Researcher: The target is a HIT domain-containing protein from Actinomycetota.

Target sequence: MPSVFSKIISGDLPGHFVWKDELSVAFLSINPIASGHTLVIPKLEVDHWLDLPPEINAHLVQLAQIIGNAQMVAFNPLRVGMIIAGLEVPHTHLHVIPMEGMQDLDFSRATITADQSELSSNALLLRNTLESNGHSTGL

Starting minibinder sequence: SRFELLKSNLRLMFQYLNMFYGQVKAEGEDPRTHERYVAAVDSVARDTLEVLGLSEEEALRFVRENREDAGDAPEMIIEHVEAWARRQ

Computed backbone of the complex, before any changes:
Amino acid sequence: MPSVFSKIISGDLPGHFVWKDELSVAFLSINPIASGHTLVIPKLEVDHWLDLPPEINAHLVQLAQIIGNAQMVAFNPLRVGMIIAGLEVPHTHLHVIPMEGMQDLDFSRATITADQSELSSNALLLRNTLESNGHSTGL
Amino acid sequence: SRFELLKSNLRLMFQYLNMFYGQVKAEGEDPRTHERYVAAVDSVARDTLEVLGLSEEEALRFVRENREDAGDAPEMIIEHVEAWARRQ
């Protein structure tokens, strides 16, 4: 059975994409802890990140840095945080989160019902910022 | 547990179906968007039955209990699961 993220990657379910490449995608969380909360996800469906090929893990971290640099410009946070948890979806994903404090890494504070127009605006802002930073988003 | 992780994954799929249904309503009567939404409902319904190893009645109850607000989406899932079960 494909994960929810594999269904989004295949186009069977919608997503607020900001990046697609040969190995990975990035799209906004629909349960953001902070504005701009982005998921960086391998196309290869592997449950636990420790079981991914090392070169895919390295690519994911490199993409997370690219996304984080765009988040600094787009959202002007104090920092960008990163977490790998894996307790909700059996598909490796990196949480890349604009932070003002440690509360922005607390999953109990995640939005239950996100405003879809805000998610669309944030995705557009991130895509435009990524392109302004010199990246081709593949979208 | 592994089972709880799979159930969490299904609950998130329901949230994405709710988002998709909102897009269908926002786009009016676009038949391509509606067809993609129906295919998404079918996909999630099949996964619900497969993952949970549930009877038709239990799978329908699970879907009803775990949706947030979908309008017609839950009825389409129910009808599709029922039709699929009859074909097996």

Modeller: All structures and binding effects here are inferred by computation, not observed.

Researcher: The first trial gives the binder phenylalanine in place of Leu5, isoleucine in place of Leu12, lysine in place of Phe20 and glutamine in place of Ser43. On the target, Leu5 lies along the Leu87–Pro90 loop, Leu12 meets Val4, Phe5 and Ile30, Phe20 covers Pro14, and Ser43 hydrogen-bonds to Lys7. Is this likely to hurt the interaction?

Modeller: Yes, badly, by prediction. Phe5 and Lys20 keep their predecessors' partners, but Ile12 loses the target's Phe5 and Ile30, and Gln43 only grazes Lys7. Poorer hydrophobic packing and the lost hydrogen bond may both contribute.

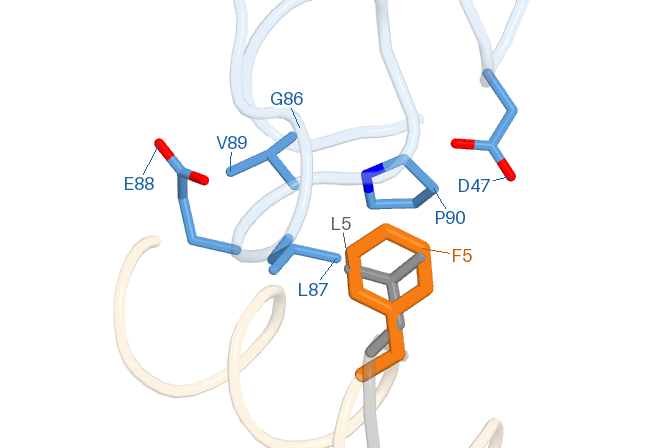
Phenylalanine in place of Leu5 near target Gly86–Pro90, with the old side chain gray, the new one orange and target residues blue. These views use one predicted model apiece and draw its polar contacts as dashes; the text follows the consensus of the predictions, so the two can differ.

Researcher: Would aspartate in place of Ser43, the hydrogen-bond partner of target Lys7, strengthen the grip?

Modeller: Yes, predicted binding strengthens, and this becomes the running best. Asp43 forms a salt bridge with Lys7, which apparently outweighs repulsion from the target's nearby Asp12.

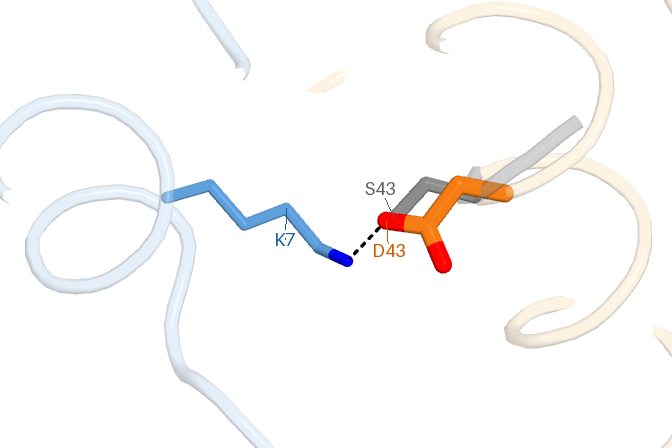
Aspartate in place of Ser43, beside target Lys7.

Researcher: Next is tyrosine in place of Arg2, which forms a salt bridge with target Asp47. I need a binder at least as good as the running best. Does this clear that bar?

Modeller: It roughly matches it in the prediction and is not kept. Tyr2 merely brushes the target's Asp47 and Pro90, so that salt bridge seems dispensable.

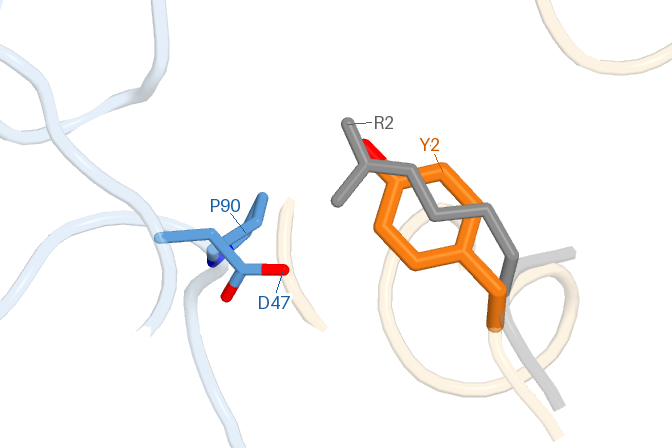
Tyrosine in place of Arg2, near target Asp47 and Pro90.

Researcher: Take methionine in place of Leu12 and glutamate in place of Met13. Leu12 meets the target's Val4, Phe5 and Ile30, and Met13 its Ser3, Val4 and Lys7. Where does this stand against the running best?

Modeller: Far behind in predicted binding. Met12 trades Ile30 for Val89, and Glu13 forms a salt bridge with Lys7 but leaves Ser3. The binder's Gln15 also loses its hydrogen bond to target Asn31. The extra charge pair may not repay the disturbed packing.

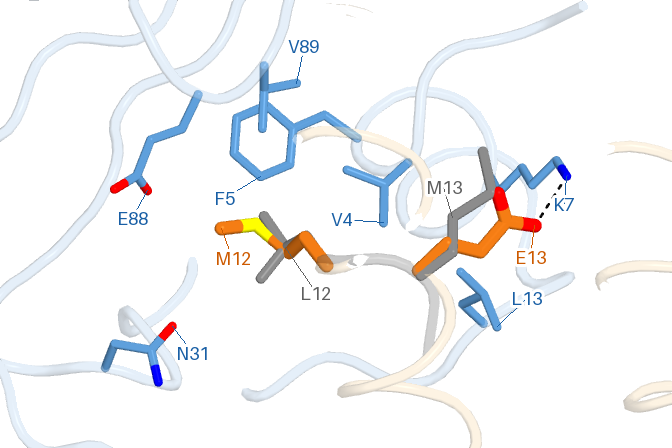
Methionine in place of Leu12 and glutamate in place of Met13, near target Val4, Phe5, Lys7 and Val89.

Researcher: Now tryptophan in place of Leu5, asparagine in place of Leu6, leucine in place of Ser8 and glutamate in place of Arg36. Leu5 lines the target's Leu87–Pro90 loop, Leu6 skims Pro90, and Ser8 and Arg36 hydrogen-bond to the backbones of Glu88 and Gly11, respectively. Does the binder become less sticky?

Modeller: Yes, much less, as modelled. Trp5 hydrogen-bonds to the Leu87 backbone but loses the rest of the loop. Leu8 still touches Glu88, though its side chain cannot hydrogen-bond, and Asn6 and Glu36 have no lasting partners. The weaker hold on both target loops is a plausible cause.

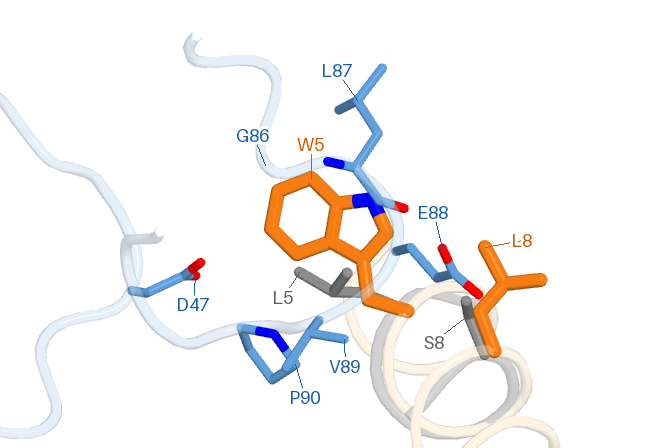
Tryptophan in place of Leu5 and leucine in place of Ser8, along target Gly86–Pro90.

Researcher: This trial combines tyrosine in place of Arg2, the partner of target Asp47, with isoleucine in place of Val44, which has no steady contact. Is that likely to hurt?

Modeller: No, it should help, and both mutations enter the running best. Tyr2 again makes only glancing contact, while Ile44 reaches the target's Lys7 and Leu13. Since tyrosine alone changes little, the gain probably comes from isoleucine's extra carbon filling space there.

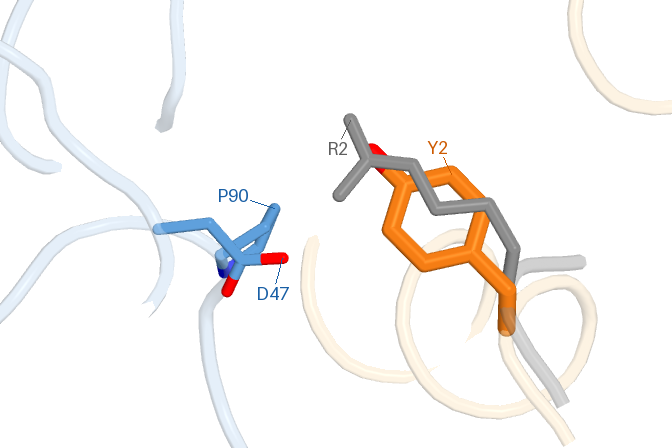
Tyrosine in place of Arg2, with target Asp47 and Pro90.

Researcher: Would arginine in place of Glu68, on the binder's third helix and without steady target contact, tighten the grip?

Modeller: No, the predicted grip weakens, so it is dropped. Arg68 only grazes target Ile112, which does not explain the decline.

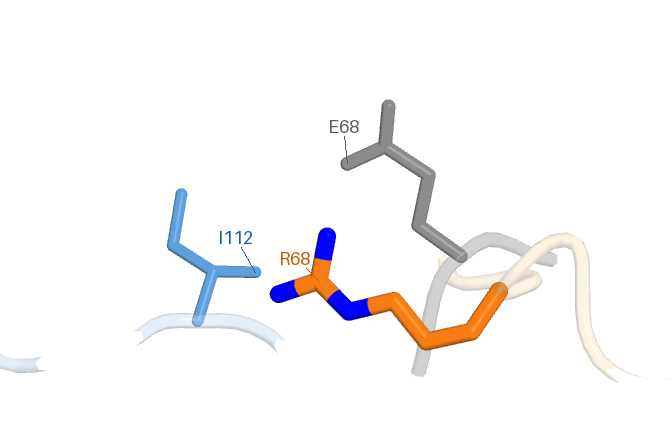
Arginine in place of Glu68, near target Ile112.

Researcher: Consider aspartate in place of Asn9, arginine in place of Glu68, leucine in place of Pro74 and glutamate in place of Ala83. Only Asn9 steadily engages the target, touching Pro90 and hydrogen-bonding to the Val4 and Glu88 backbones. Is this at least as good as the running best?

Modeller: Yes, it is predicted to surpass it, and all four are carried forward. Asp9 keeps the Val4 hydrogen bond, loses the one to Glu88, and nestles against Ser3, Val4 and Pro90. The binder's Tyr2 gains Pro90 and its Met19 gains Ile30. Aspartate may suit the exposed backbone amides where the target's helix begins. The other new residues stay clear of the target, though leucine might steady the binder's fourth helix. No single mutation can take the credit.

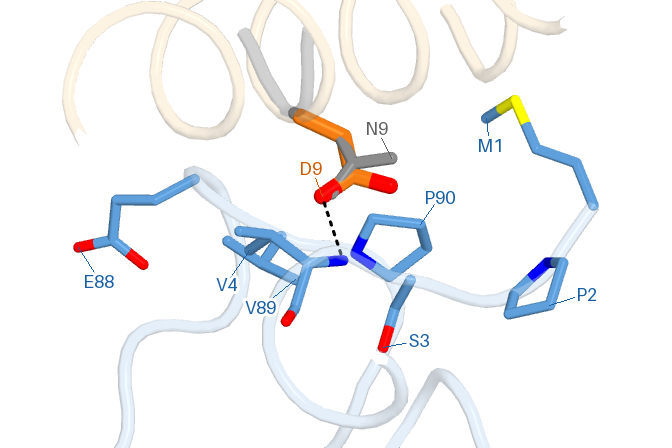
Aspartate in place of Asn9, near target Ser3, Val4, Glu88 and Pro90.

Researcher: Try phenylalanine in place of Leu12 and glutamate in place of the binder's Asp47. Leu12 sits against target Val4, Phe5 and Ile30, while Asp47 touches Met1 and pairs with Lys7. Where does this stand?

Modeller: Level with the running best in predicted binding, and it is not adopted. Glu47 preserves the Met1 contact and the salt bridge. Phe12 keeps Val4 but swaps Phe5 and Ile30 for Glu88 and Val89, perhaps an even exchange.

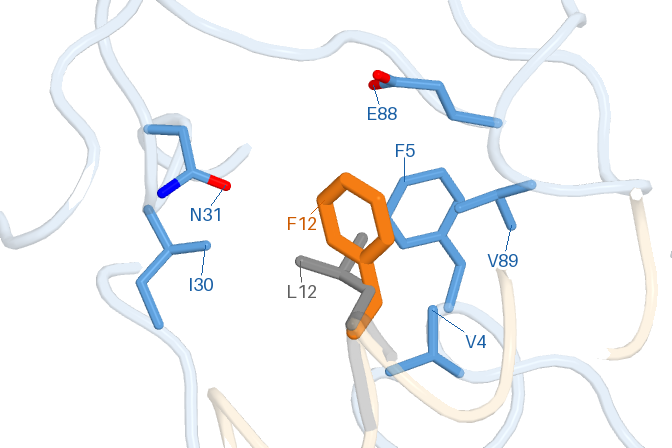
Phenylalanine in place of Leu12, among target Val4, Phe5, Ile30, Glu88 and Val89.

Researcher: What about lysine in place of Asp9 and phenylalanine in place of Met13? Both old residues touch target Ser3 and Val4, with Asp9 also at Pro90 and Met13 at Lys7. Is the binder less sticky?

Modeller: Yes, far less, according to the prediction. Lys9 retains only Pro90, losing the Val4 hydrogen bond. Phe13 adds the target's Met1 and Leu13, but the binder's Leu5 slips off Leu87 and Glu88. A positive charge may suit the start of the target's helix poorly, or the added bulk may shift the binder.

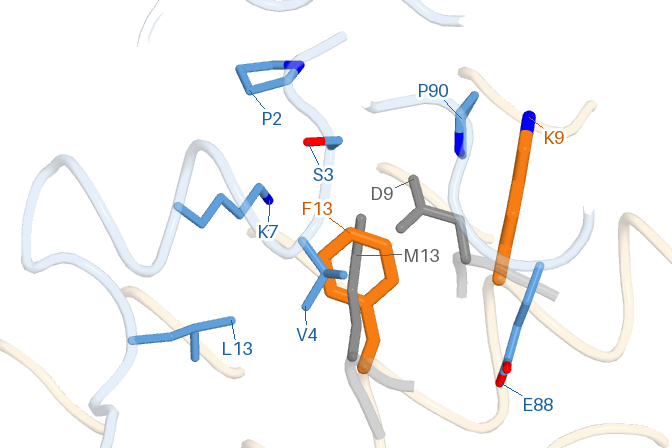
Lysine in place of Asp9 and phenylalanine in place of Met13, near target Ser3, Val4, Lys7 and Pro90.

Researcher: Is leucine in place of Tyr2, which now rests on target Pro90, likely to hurt?

Modeller: No, the predicted interaction stays about the same, and tyrosine remains. Leu2 has no steady partner, suggesting that this contact adds little.

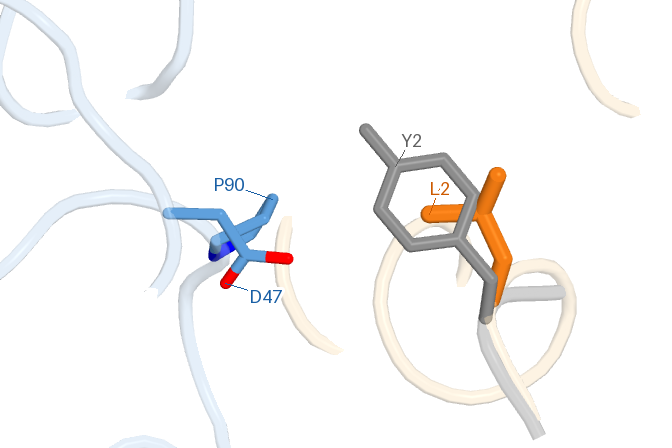
Leucine in place of Tyr2, near target Asp47 and Pro90.

Researcher: Would histidine in place of Tyr2, with lysine in place of Leu6, strengthen the grip? Tyr2 leans on target Pro90, and Leu6 skims Met1 and Pro90.

Modeller: No, computed binding stays roughly where it is, so neither is kept. His2 brushes target Asp47, Lys6 has no lasting contact, and the binder's Leu5 loses Val89 and Pro90. This edge of the interface seems forgiving.

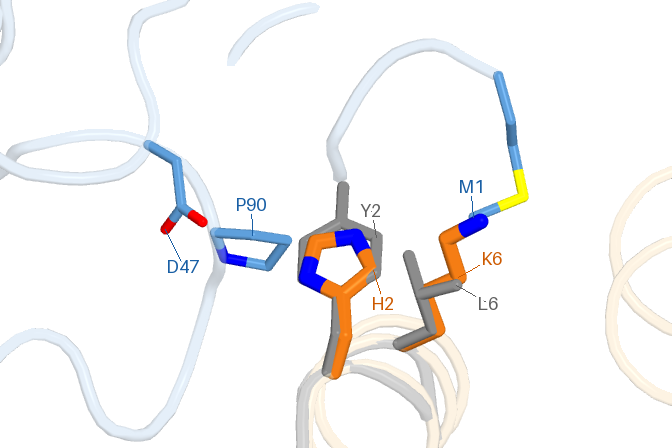
Histidine in place of Tyr2 and lysine in place of Leu6, near target Met1, Asp47 and Pro90.

Researcher: Now the binder takes phenylalanine in place of Leu12, methionine in place of Tyr16, asparagine in place of Ile44 and valine in place of Asp47. Leu12 and Tyr16 share target Val4 and Ile30, Tyr16 also meets Ile8 and Leu13, Ile44 touches Lys7 and Leu13, and Asp47 pairs with Lys7. Does this match the running best?

Modeller: No, it is predicted to fall far short. Met16 keeps tyrosine's partners and adds Pro14, but Phe12 holds only Glu88 and Val89. Asn44 loses contact, and Val47 touches Met1 without a salt bridge. Phe12 is tolerated alongside Glu47, so the losses around Lys7 are plausible suspects, though not isolated.

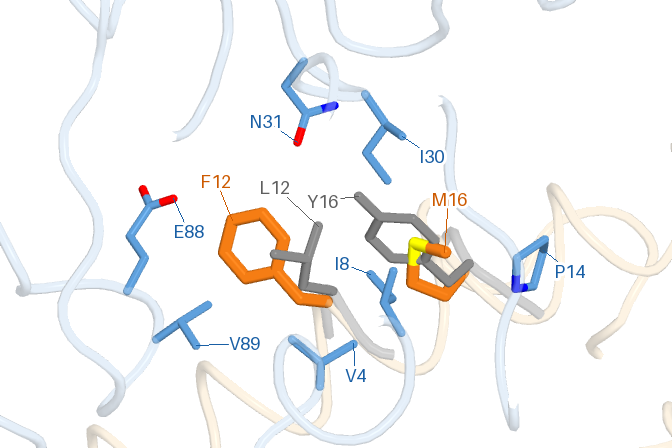
Methionine in place of Tyr16 and phenylalanine in place of Leu12, near target Val4, Ile8, Ile30 and Val89.

Researcher: Next come glutamate in place of Tyr16, leucine in place of Met19, leucine in place of Gln23 and tyrosine in place of Ile44. On the target, Tyr16 covers Val4, Ile8, Leu13 and Ile30; Met19 spans Pro14, His16, Ile30 and Gln116; Gln23 touches Pro14; and Ile44 meets Lys7 and Leu13. Where does this land?

Modeller: Far behind the running best, by prediction. Glu16 and Leu23 keep the same neighbours, Leu19 loses Pro14 and His16, and Tyr44 makes no steady contact. Burying glutamate's charge among hydrocarbon side chains is probably costly, as is giving up isoleucine's packing.

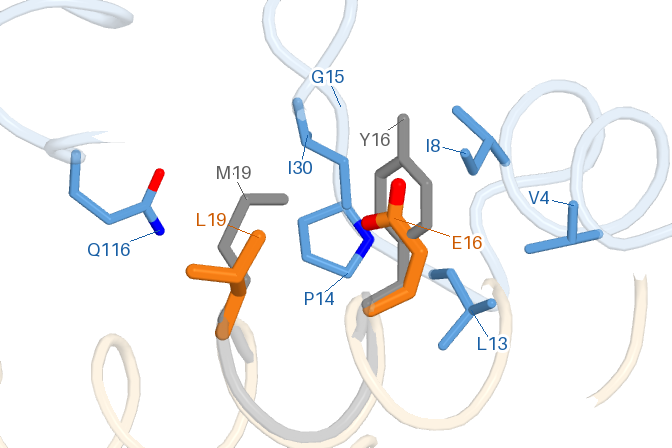
Glutamate in place of Tyr16 and leucine in place of Met19, near target Ile8, Leu13, Ile30 and Gln116.

Researcher: With only asparagine in place of Met19, which spans target Pro14, His16, Ile30 and Gln116, does the binder become less sticky?

Modeller: No, it is modelled as about equally sticky, and methionine stays. Asn19 reaches only Gln116, so methionine's wider contacts appear to matter little.

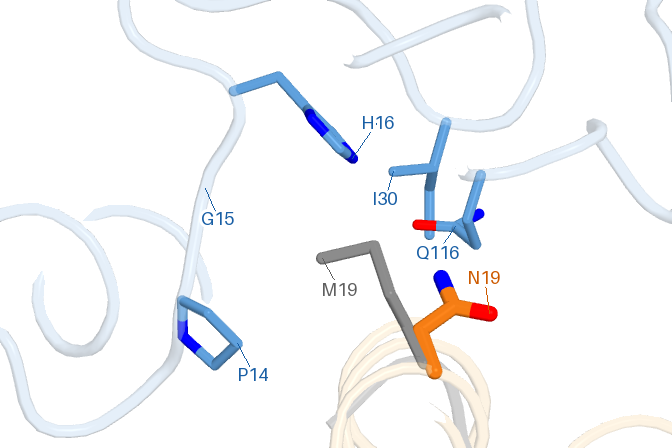
Asparagine in place of Met19, near target Pro14, His16, Ile30 and Gln116.

Researcher: Take tyrosine in place of Leu6, arginine in place of Leu12, glutamine in place of Met19 and asparagine in place of Arg36. Leu6 skims target Met1 and Pro90, Leu12 meets Val4, Phe5 and Ile30, Met19 spans Pro14, His16, Ile30 and Gln116, and Arg36 hydrogen-bonds to the Gly11 backbone. Is this likely to hurt?

Modeller: Yes, it likely does. Tyr6 settles on Pro90 and Gln19 hydrogen-bonds to Gln116, but Arg12 leaves Phe5 and Ile30 for Val89, and Asn36 loses its hold on the target. A charge in the hydrophobic patch and the missing Gly11 bond may outweigh the gains.

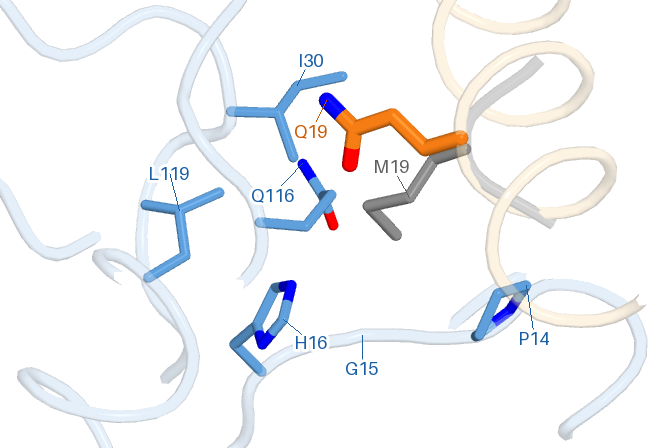
Glutamine in place of Met19, near target Pro14, His16, Ile30 and Gln116.

Researcher: Would tryptophan in place of Asp9, alanine in place of Met13, tryptophan in place of Tyr16 and tyrosine in place of the binder's Asp47 strengthen the grip? Asp9 hydrogen-bonds to target Val4, Met13 lies against Ser3, Val4 and Lys7, Tyr16 covers Val4, Ile8, Leu13 and Ile30, and Asp47 pairs with Lys7.

Modeller: No, the predicted grip is far weaker. Both tryptophans spread widely, with Trp9 adding Met1 and Val89, and Trp16 trading Leu13 for Pro14, Gly15 and Phe27. However, the Val4 hydrogen bond goes, Ala13 hardly reaches the target, and Tyr47 forms no salt bridge. The binder's Ile44 also leaves Lys7. Broader contact apparently cannot replace those specific interactions.

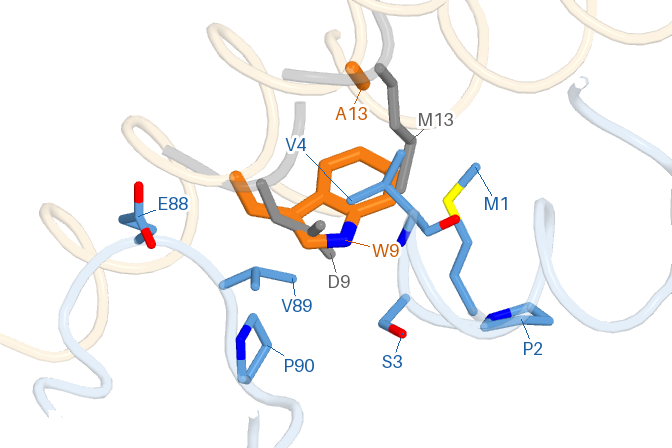
Tryptophan in place of Asp9 and alanine in place of Met13, near target Met1–Val4 and Glu88–Pro90.

Researcher: Which design is best overall?

Modeller: The one from the eighth trial, carrying Tyr2, Asp9, Asp43, Ile44, Arg68, Leu74 and Glu83. It is predicted to bind far better than the start, with a confidently modelled interface.

Final sequence: SYFELLKSDLRLMFQYLNMFYGQVKAEGEDPRTHERYVAAVDDIARDTLEVLGLSEEEALRFVRENRRDAGDALEMIIEHVEEWARRQ

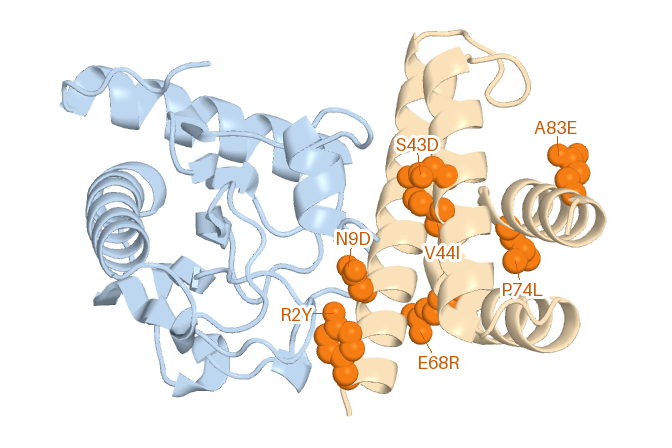
The final complex, with the target pale blue, the binder pale orange and side chains that differ from the start as orange spheres.

Researcher: What does this target want from a binder?

Modeller: The predictions favor a first helix that lays hydrophobic side chains, Leu12, Met13 and Tyr16, over the target's patch around Val4, Phe5, Ile8, Leu13 and Ile30. The binder's Leu5 and Ser8 hold the Leu87–Pro90 loop, and a short hydrogen-bonding residue at position 9, aspartate in the best design, meets the Val4 backbone.

On the second helix, they favor surrounding target Lys7, with aspartate at binder position 43, isoleucine at 44 and an acidic residue at 47, while Arg36 reaches the Gly11 backbone. Binder positions 2, 6 and 19 look tolerant.

They disfavor charges at binder positions 12, 13 and 16, long or bulky residues at 9, large aromatics at 5, and losing the contacts around Lys7. These warnings come from combined mutations, so each is less certain than the predicted gain from Asp43 alone.